Side-chain swaps in a minibinder against a thioesterase domain-containing protein

The target was a thioesterase domain-containing protein, possibly just one domain of it, with this sequence: MRVAPYFIEEYVRWSDVDFAGIIFYGSYVRFFEIAETELFRACGLAYAQVFDRYDVFLPRKAVHSEFYSPARLDDRLRVATYVGRIGTTSLTLNFDVFRGTGQALTAAGWMVLVCVDRKQLRPRPLPAALIEALAPHTLSLEAARAQLGAALPAP

Its site combined a helical patch with the edge of a beta strand. The starting design was a 77-residue minibinder: MTEAEAVAFGRREYDFLLREFRFGRIQPPDKMTMKMRFGNENAEIVIRVKDGRMTQTLHFRGKRFRLSAPLDDPSLQ

Computed backbone of the complex, before any changes:
């Protein structure tokens, strides 16, 4: 089975930037949320279907981001998303962000989702079928970065 | 970058995120960390959301700076 990050493209919008057109770093949470949603949709796991089919929710426990260079209004961001870790009741999505056509990371981050029972809101094991559906996009950070040709910018 | 510049950066990011959460544009996780490089140094913002309260701490040069007073209920702002 061949695995790879899943890509989306988003443009930096007026609501993402200050009056000088420079991105608020908190805006990356929105890009990560979009990327998460689209990865799941591409895997046949649209959230309403996941919630109804498995009787679970996937709340976001933690988000981490690192910023390497600024983005500006109307920049095209390419967001590569992959599942970097699968635990019993949680999974970690990794995000690598590029501007334009370049391979230098402008930002990167991760997000931890916890699988909880829909009625009790207690952690429970991830459904096996959910894990299987994500397998085409499950790979380590090292493997993903190698495939992407990703480079950290010089300090 | 001075400590004052780092605190100003943290307050700018706090104000933006508070607004985005209040308008429902971003769903808050329990914890956020944001790391920014300033040459050979790093600054890290740690944001916690619990029981409707959001707090923000800047970590810079081994010190912690509280960037805002905790809010009792952000929906009232």
């Amino acid at each position: 089975m061949r695995v790879a990050p899943y890509f989306i493209e988003e443009y930096v919008r007026w609501s993402d930037v200050d009056f000088a057109g420079i991105i608020f770093y908190g805006s990356y949470v929105r890009f990560f949320e979009i990327a998460e949603t689209e990865l799941f949709r591409a895997c046949g796991l649209a959230y309403a279907q996941v919630f109804d089919r498995y009787d679970v929710f996937l709340p976001r426990k933690a988000v981490h981001s690192e910023f390497y260079s600024p983005a500006r209004l109307d920049d095209r961001l390419r967001v590569a998303t992959y599942v970097g870790r699968i635990g019993t009741t949680s999974l970690t999505l990794n995000f690598d962000v590029f501007r334009g056509t370049g391979q230098a990371l402008t930002a990167a981050g991760w997000m931890v989702l916890v699988c909880v029972d829909r009625k009790q809101l207690r952690p429970r094991p991830l459904p096996a079928a959910l894990i299987e559906a994500l397998a085409p996009h499950t790979l380590s950070l090292e493997a993903a970065r190698a495939q992407l040709g990703a480079a950290l910018p010089a300090p | 970058m001075t400590e004052a510049e780092a605190v100003a950066f943290g307050r700018r990011e706090y104000d933006f995120l508070l607004r985005e959460f209040r308008f429902g544009r971003i769903q808050p996780p329990d914890k956020m960390t944001m790391k920014m490089r300033f040459g050979n140094e790093n600054a890290e913002i740690v944001i916690r959301v619990k029981d409707g309260r959001m707090t923000q701490t800047l970590h810079f040069r081994g010190k912690r700076f509280r960037l805002s007073a905790p809010l009792d209920d952000p929906s009232l702002q």

Every structure and outcome here reflects a computer prediction of the interface, and none was measured in a laboratory.

At the outset, the binder's first helix lay across target F24, Y25, G26 and S27. The following loop passed over target V29 and R30, and the binder's first strand paired with the target strand from K61 to F67. Each trial made one or more swaps in the parent, meaning the best design so far, and was compared with it.

The first trial combined E13N, I26V and M34D, and gave a far poorer predicted binder. In the parent, binder E13 hydrogen-bonded to the backbone of target Y25 and G26, binder I26 rested on target V29 and R30, and binder M34 met target F67. The variant could not be placed reliably. A charged aspartate beside an aromatic ring may have been costly, but any of the swaps could have contributed.

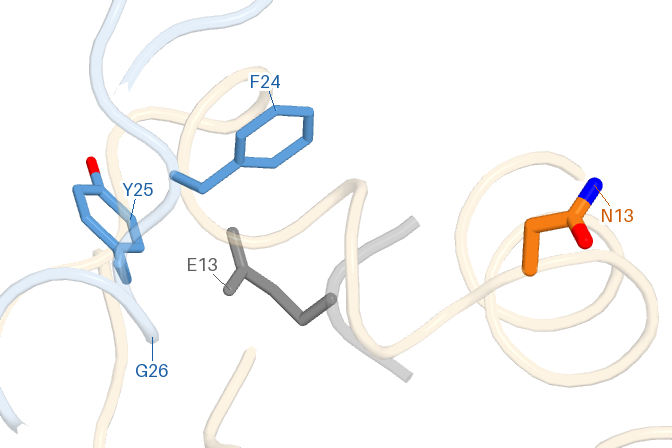
E13N is overlaid on the parent's pose near target F24, Y25 and G26, with the old side chain gray, the new one orange and target residues blue. Each close-up shows one of several predicted models, with close polar atoms joined by dashes; the description keeps to bonds found in a majority of the models.

Trial 2 made M34H alone, a large predicted loss. The flexible methionine against target F67 became a more polar, rigid ring, and no convincing binding mode remained. This strand position seemed to need a pliable, nonpolar side chain.

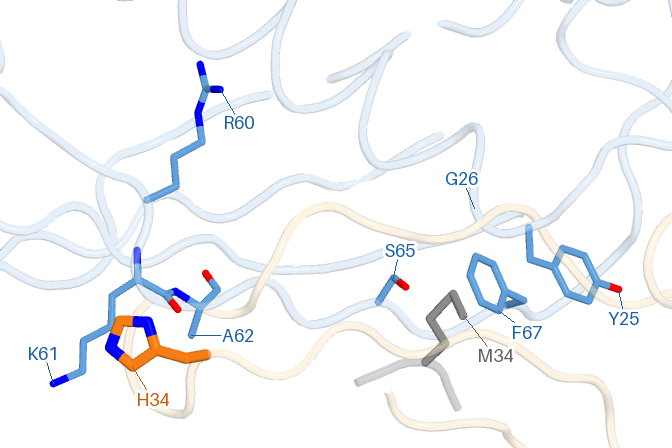
M34H is overlaid on the parent's pose, with target Y25, S65 and F67.

In trial 3, R25Q was computed to be strongly unfavorable. This loop arginine had hydrogen-bonded to target S15 while sitting near the like charge of target R13. Glutamine would remove that repulsion, yet the placement became uncertain, so simple charge reasoning did not explain the result.

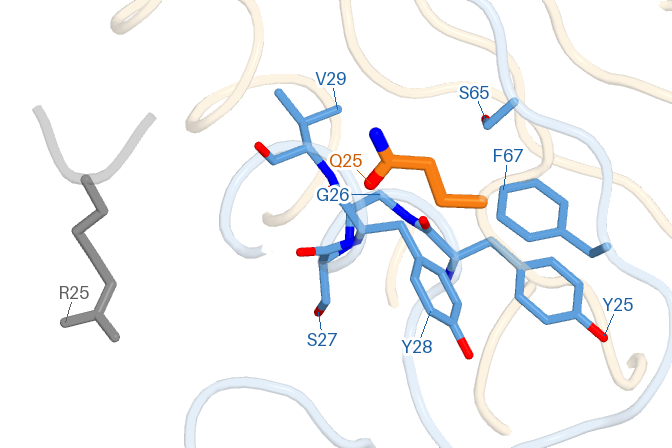
R25Q is laid onto the parent's pose, with target Y25, G26, S27 and V29.

Trial 4 brought together I26L, K35Q and R37E, and underperformed badly in silico. Besides altering the loop contact with target V29 and R30, it replaced the lysine lying against target E66 and the arginine that reached target A154 and P155. Losing positive charge near an acidic residue may have mattered, though there was no dependable pose to check.

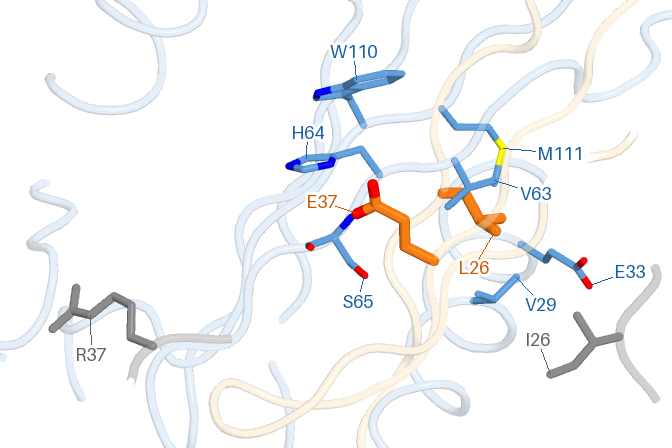
R37E and I26L appear on the parent's pose, with target V29, E33, H64 and S65.

F9K, P29Y and K35R, in trial 5, produced a much weaker expected binder. Binder F9 had leaned on target Y25, and binder P29 had nestled against target R60, A62 and V63. The variant found no settled position. Giving up an aromatic contact and replacing a compact proline with tyrosine were both plausible causes.

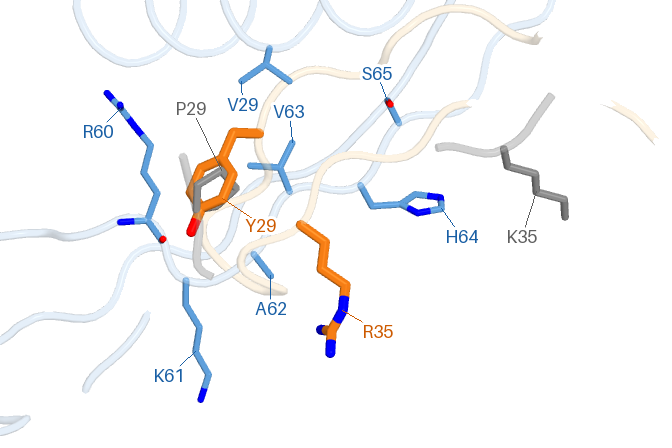
K35R and P29Y are laid onto the parent's pose, with target R60 through S65.

Trial 6 tested E44A in the binder's second strand, and the predicted loss was large. The glutamate had only grazed target H64, yet with alanine the complex could not be modelled with confidence. The contacts did not account for this.

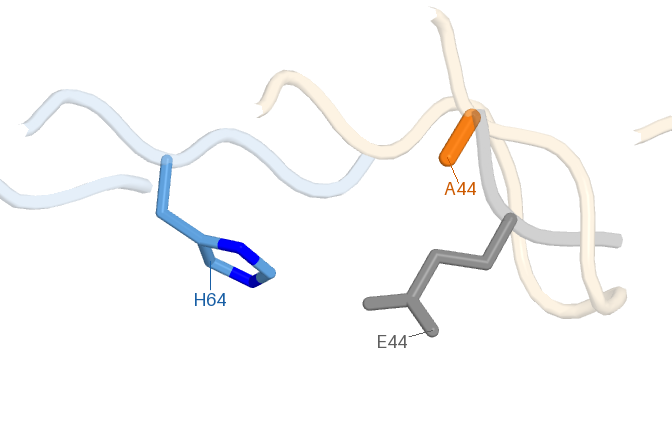
E44A is shown with target H64.

Trial 7, with R12S, I26F and T33S, was computed to be highly unfavorable. Binder R12 had formed a salt bridge with target D18 and lain against target F24, while binder T33 had hydrogen-bonded to target H64. Serine cannot replace arginine's charge or reach, but with the loop also changed and no reliable pose, the cause stayed open.

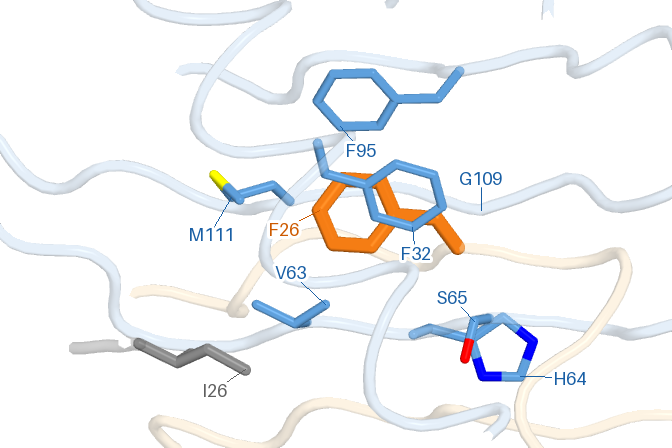
I26F is overlaid on the parent's pose, with target F32, V63, H64 and S65.

T33H alone made trial 8 a far poorer predicted binder. The threonine sat within the paired strand, its backbone bonded to target V63 and S65. The variant's placement was unresolved, perhaps because a larger ring fitted poorly next to target H64.

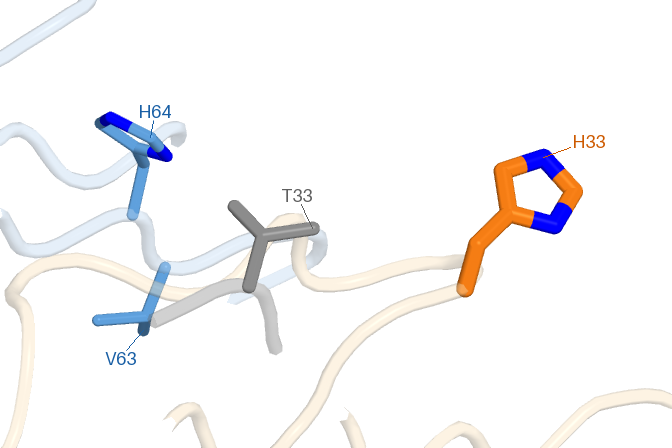
T33H appears on the parent's pose beside target V63 and H64.

Trial 9 tried M34I, which underperformed by a wide margin in silico. Methionine had pressed against target F67, whereas isoleucine only brushed target Y25 and S65. The binder shifted, its R25 leaving target S15 and R13, and its P29 leaving target R60. Since isoleucine is also nonpolar, its branch close to the backbone may have been the difficulty.

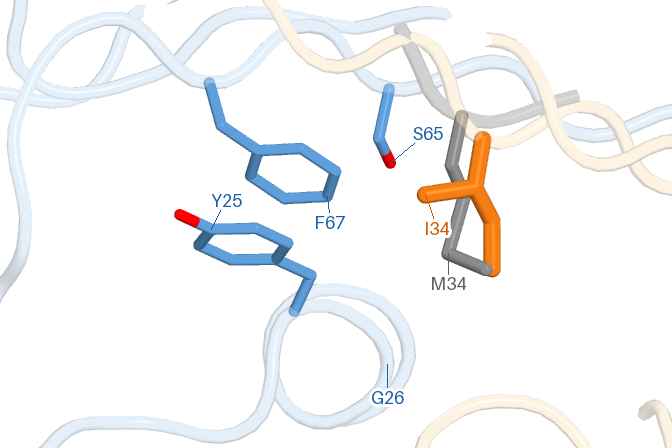
M34I is shown with target Y25, G26, S65 and F67.

Trial 10 joined E13K, I26R and M36I for another large predicted loss. It reversed the charge facing the backbone of target Y25 and G26, put a positive charge by target R30, and reshaped a strand contact with target Y25. Any of these might explain why no clear pose emerged.

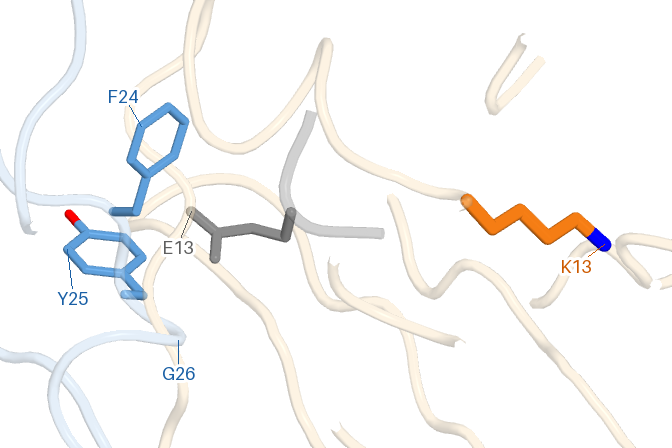
E13K is laid onto the parent's pose near target F24, Y25 and G26.

With R37I, trial 11 was expected to bind much more weakly. The arginine had hydrogen-bonded to the backbone of target A154 and rested on target P155. Isoleucine's side chain offers no such bond, which may be why the model could no longer position the binder.

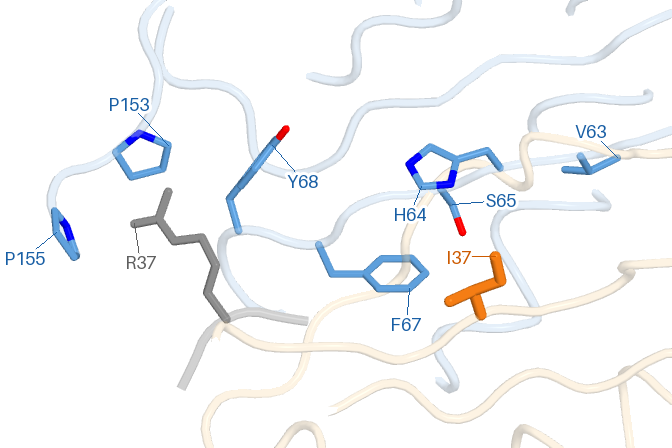
R37I appears on the parent's pose, with target F67, Y68, P153 and P155.

Trial 12, K35T, was computed to be very unfavorable. The lysine's backbone had paired with target S65 and F67, and its side chain had run along target E66. Threonine could in principle keep the pairing, so the lack of a credible pose suggested that length or charge mattered.

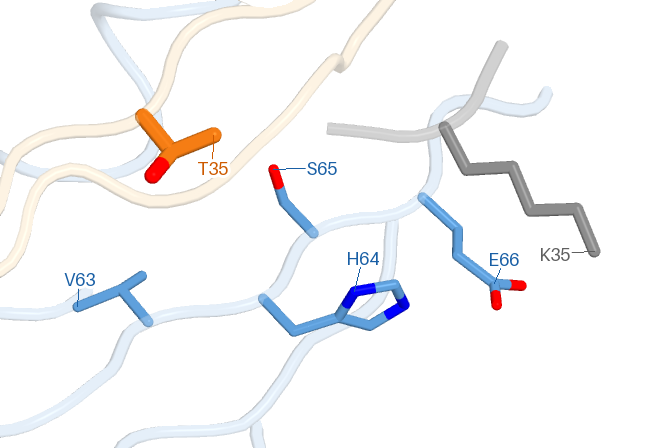
K35T is overlaid on the parent's pose, with target V63 through E66.

Trial 13 combined R25M, I26E and K31R, and greatly underperformed in silico. It removed the hydrogen-bonding partner of target S15, set an acid by nonpolar target V29, and altered a residue paired with target K61 and V63. No trustworthy complex resulted, and the effects could not be separated. The starting design remained the parent.

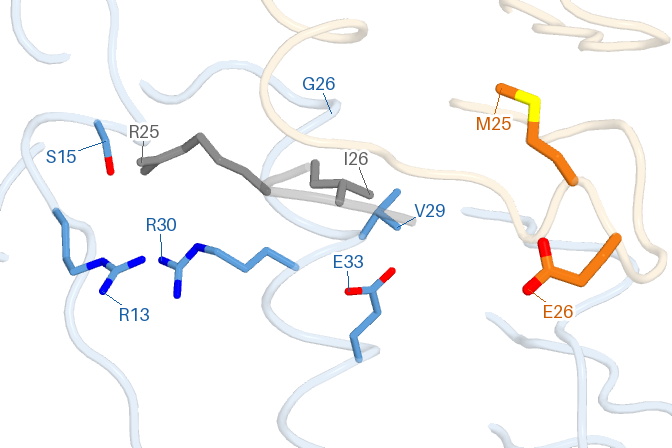
R25M and I26E are laid onto the parent's pose, with target R13, S15, V29 and R30.

Trial 14 combined I26L, M36F and I47V, and gave a better predicted binder. Where binder M36 had touched target Y25, the new phenylalanine reached both target Y25 and F67. Binder L26 stayed on target R30, and binder position 47 made no lasting target contact before or after. Binder M34 also gained target Y25 and binder K35 gained target H64, while binder R25 left target R13 and S15. A fuller aromatic cluster was a plausible explanation, although no swap was isolated. All three were carried forward.

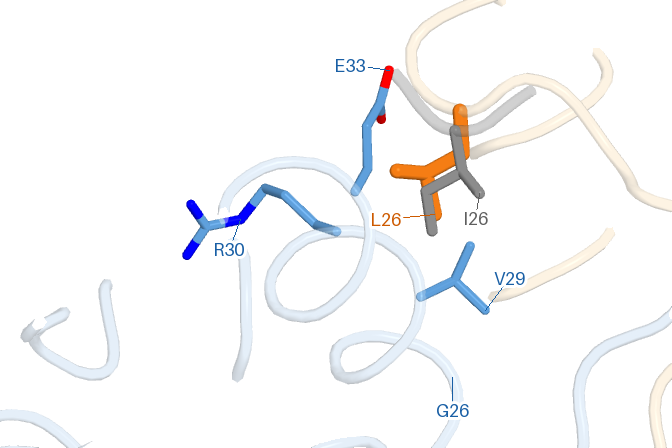
I26L is shown with target G26, V29, R30 and E33.

On this new parent, trial 15 made E13L, K31A and R37D, a predicted loss. Binder L13 still touched target Y25, but gave up target F24 and the glutamate's hydrogen bonds to the target backbone. Binder A31 preserved the strand pairing, and binder D37 extended it to target F67, which the arginine had only skimmed. Binder F38 gained target Y25, F67 and Y68, while binder M34 lost target Y25. The missing glutamate bonds may have outweighed the additions.

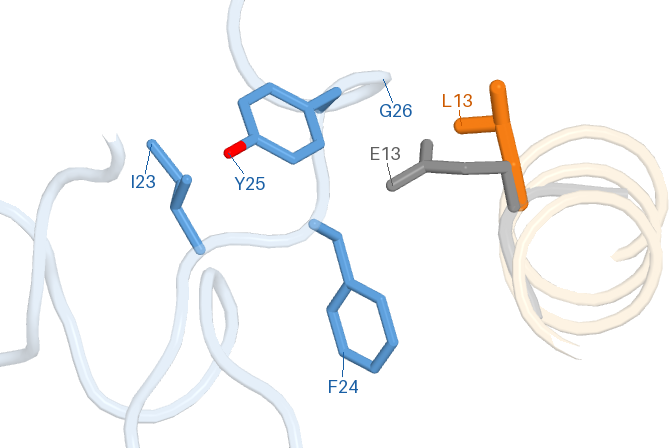
E13L is shown with target I23, F24, Y25 and G26.

Trial 16 made F23E in the binder's first helix, and it was computed to be favorable. Neither side chain kept up any contact with the target, although binder R37 now settled against target Y68. Glutamate may have suited the helix or its surroundings better, but direct contacts did not explain the gain. This variant became the parent.

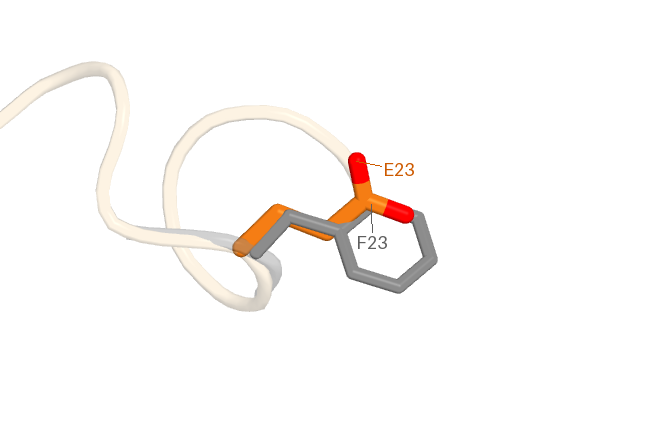
F23E is shown with no target residue near enough to draw.

R12S, L26F and M34I made trial 17 a poorer predicted binder. Binder R12 had provided the salt bridge to target D18, hydrogen bonds to the backbone of target I22 and I23, and packing against target F24. Serine merely grazed that ring, and binder L17 lost target G26. Binder F26 kept target V29 and R30, and binder I34 kept target Y25 and F67. The contacts pointed toward the missing arginine, though M34I had been unfavorable alone in an earlier parent.

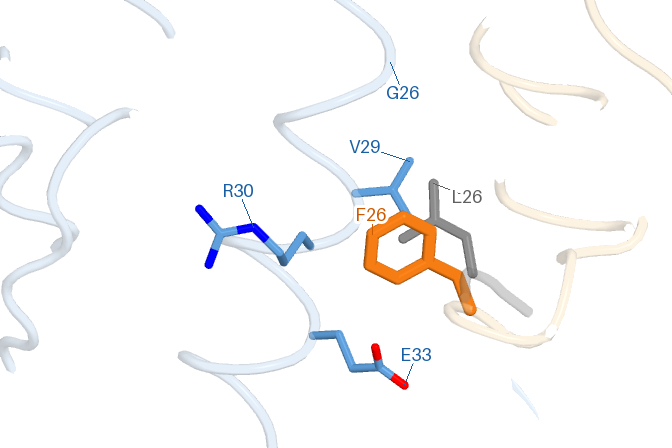
L26F is shown with target G26, V29, R30 and E33.

Trial 18 tested M34L, and predicted binding was essentially unchanged. Leucine held the contact with target F67 while dropping that with target Y25. Like methionine, it is nonpolar and unbranched next to the backbone, which may explain why it was tolerated. The parent kept its methionine.

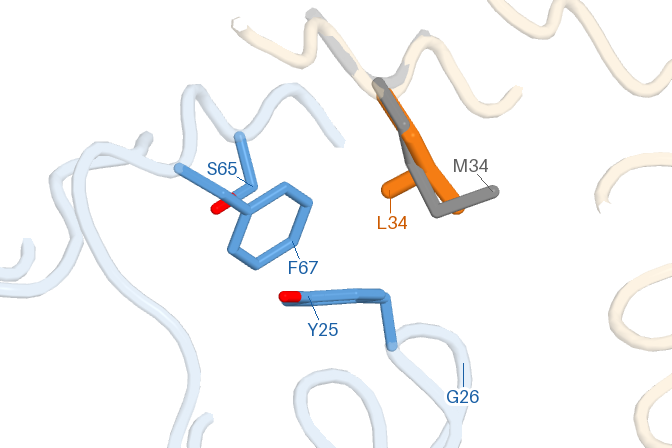
M34L is shown with target Y25, G26, S65 and F67.

The best design overall came from trial 16 and carried F23E, I26L, M36F and I47V. It was a far better predicted binder than the start, with a confidently modelled interface and this sequence: MTEAEAVAFGRREYDFLLREFREGRLQPPDKMTMKFRFGNENAEIVVRVKDGRMTQTLHFRGKRFRLSAPLDDPSLQ

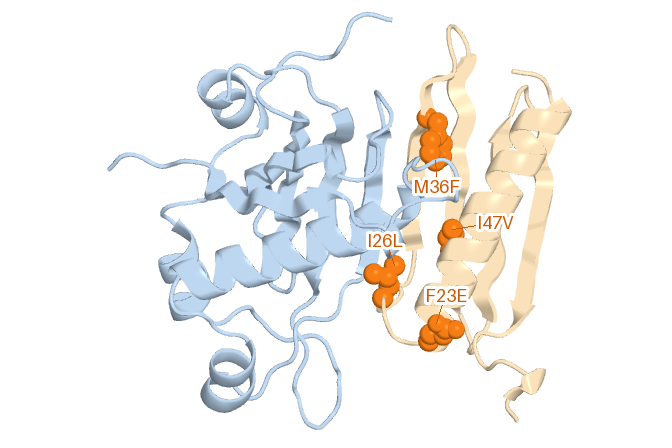
The whole final complex is shown with the target pale blue, the binder pale orange and the side chains that differ from the start as orange spheres.

So what did this target want from a binder? The predictions favored backbone pairing between binder residues 30 to 35 and the target strand from K61 to F67, with nonpolar side chains covering target Y25 and F67. That meant methionine or leucine at binder position 34 and, in the best design, phenylalanines at binder positions 9 and 36. Along the strand, they preferred a small threonine at binder position 33 beside target H64, lysine at 35 beside target E66, and arginine at 37.

On the helix, the favored designs kept binder R12 for target D18 and binder E13 for the backbone of target Y25 and G26. In the loop, they kept a nonpolar residue at binder position 26 against target V29 and R30. Those three positions were only ever changed alongside others, so their lessons were less certain.

The predictions argued against histidine or isoleucine at binder position 34, histidine at 33, threonine at 35 and isoleucine at 37. They also counselled care outside the main contacts, where R25Q and E44A brought large predicted losses and F23E brought a predicted gain.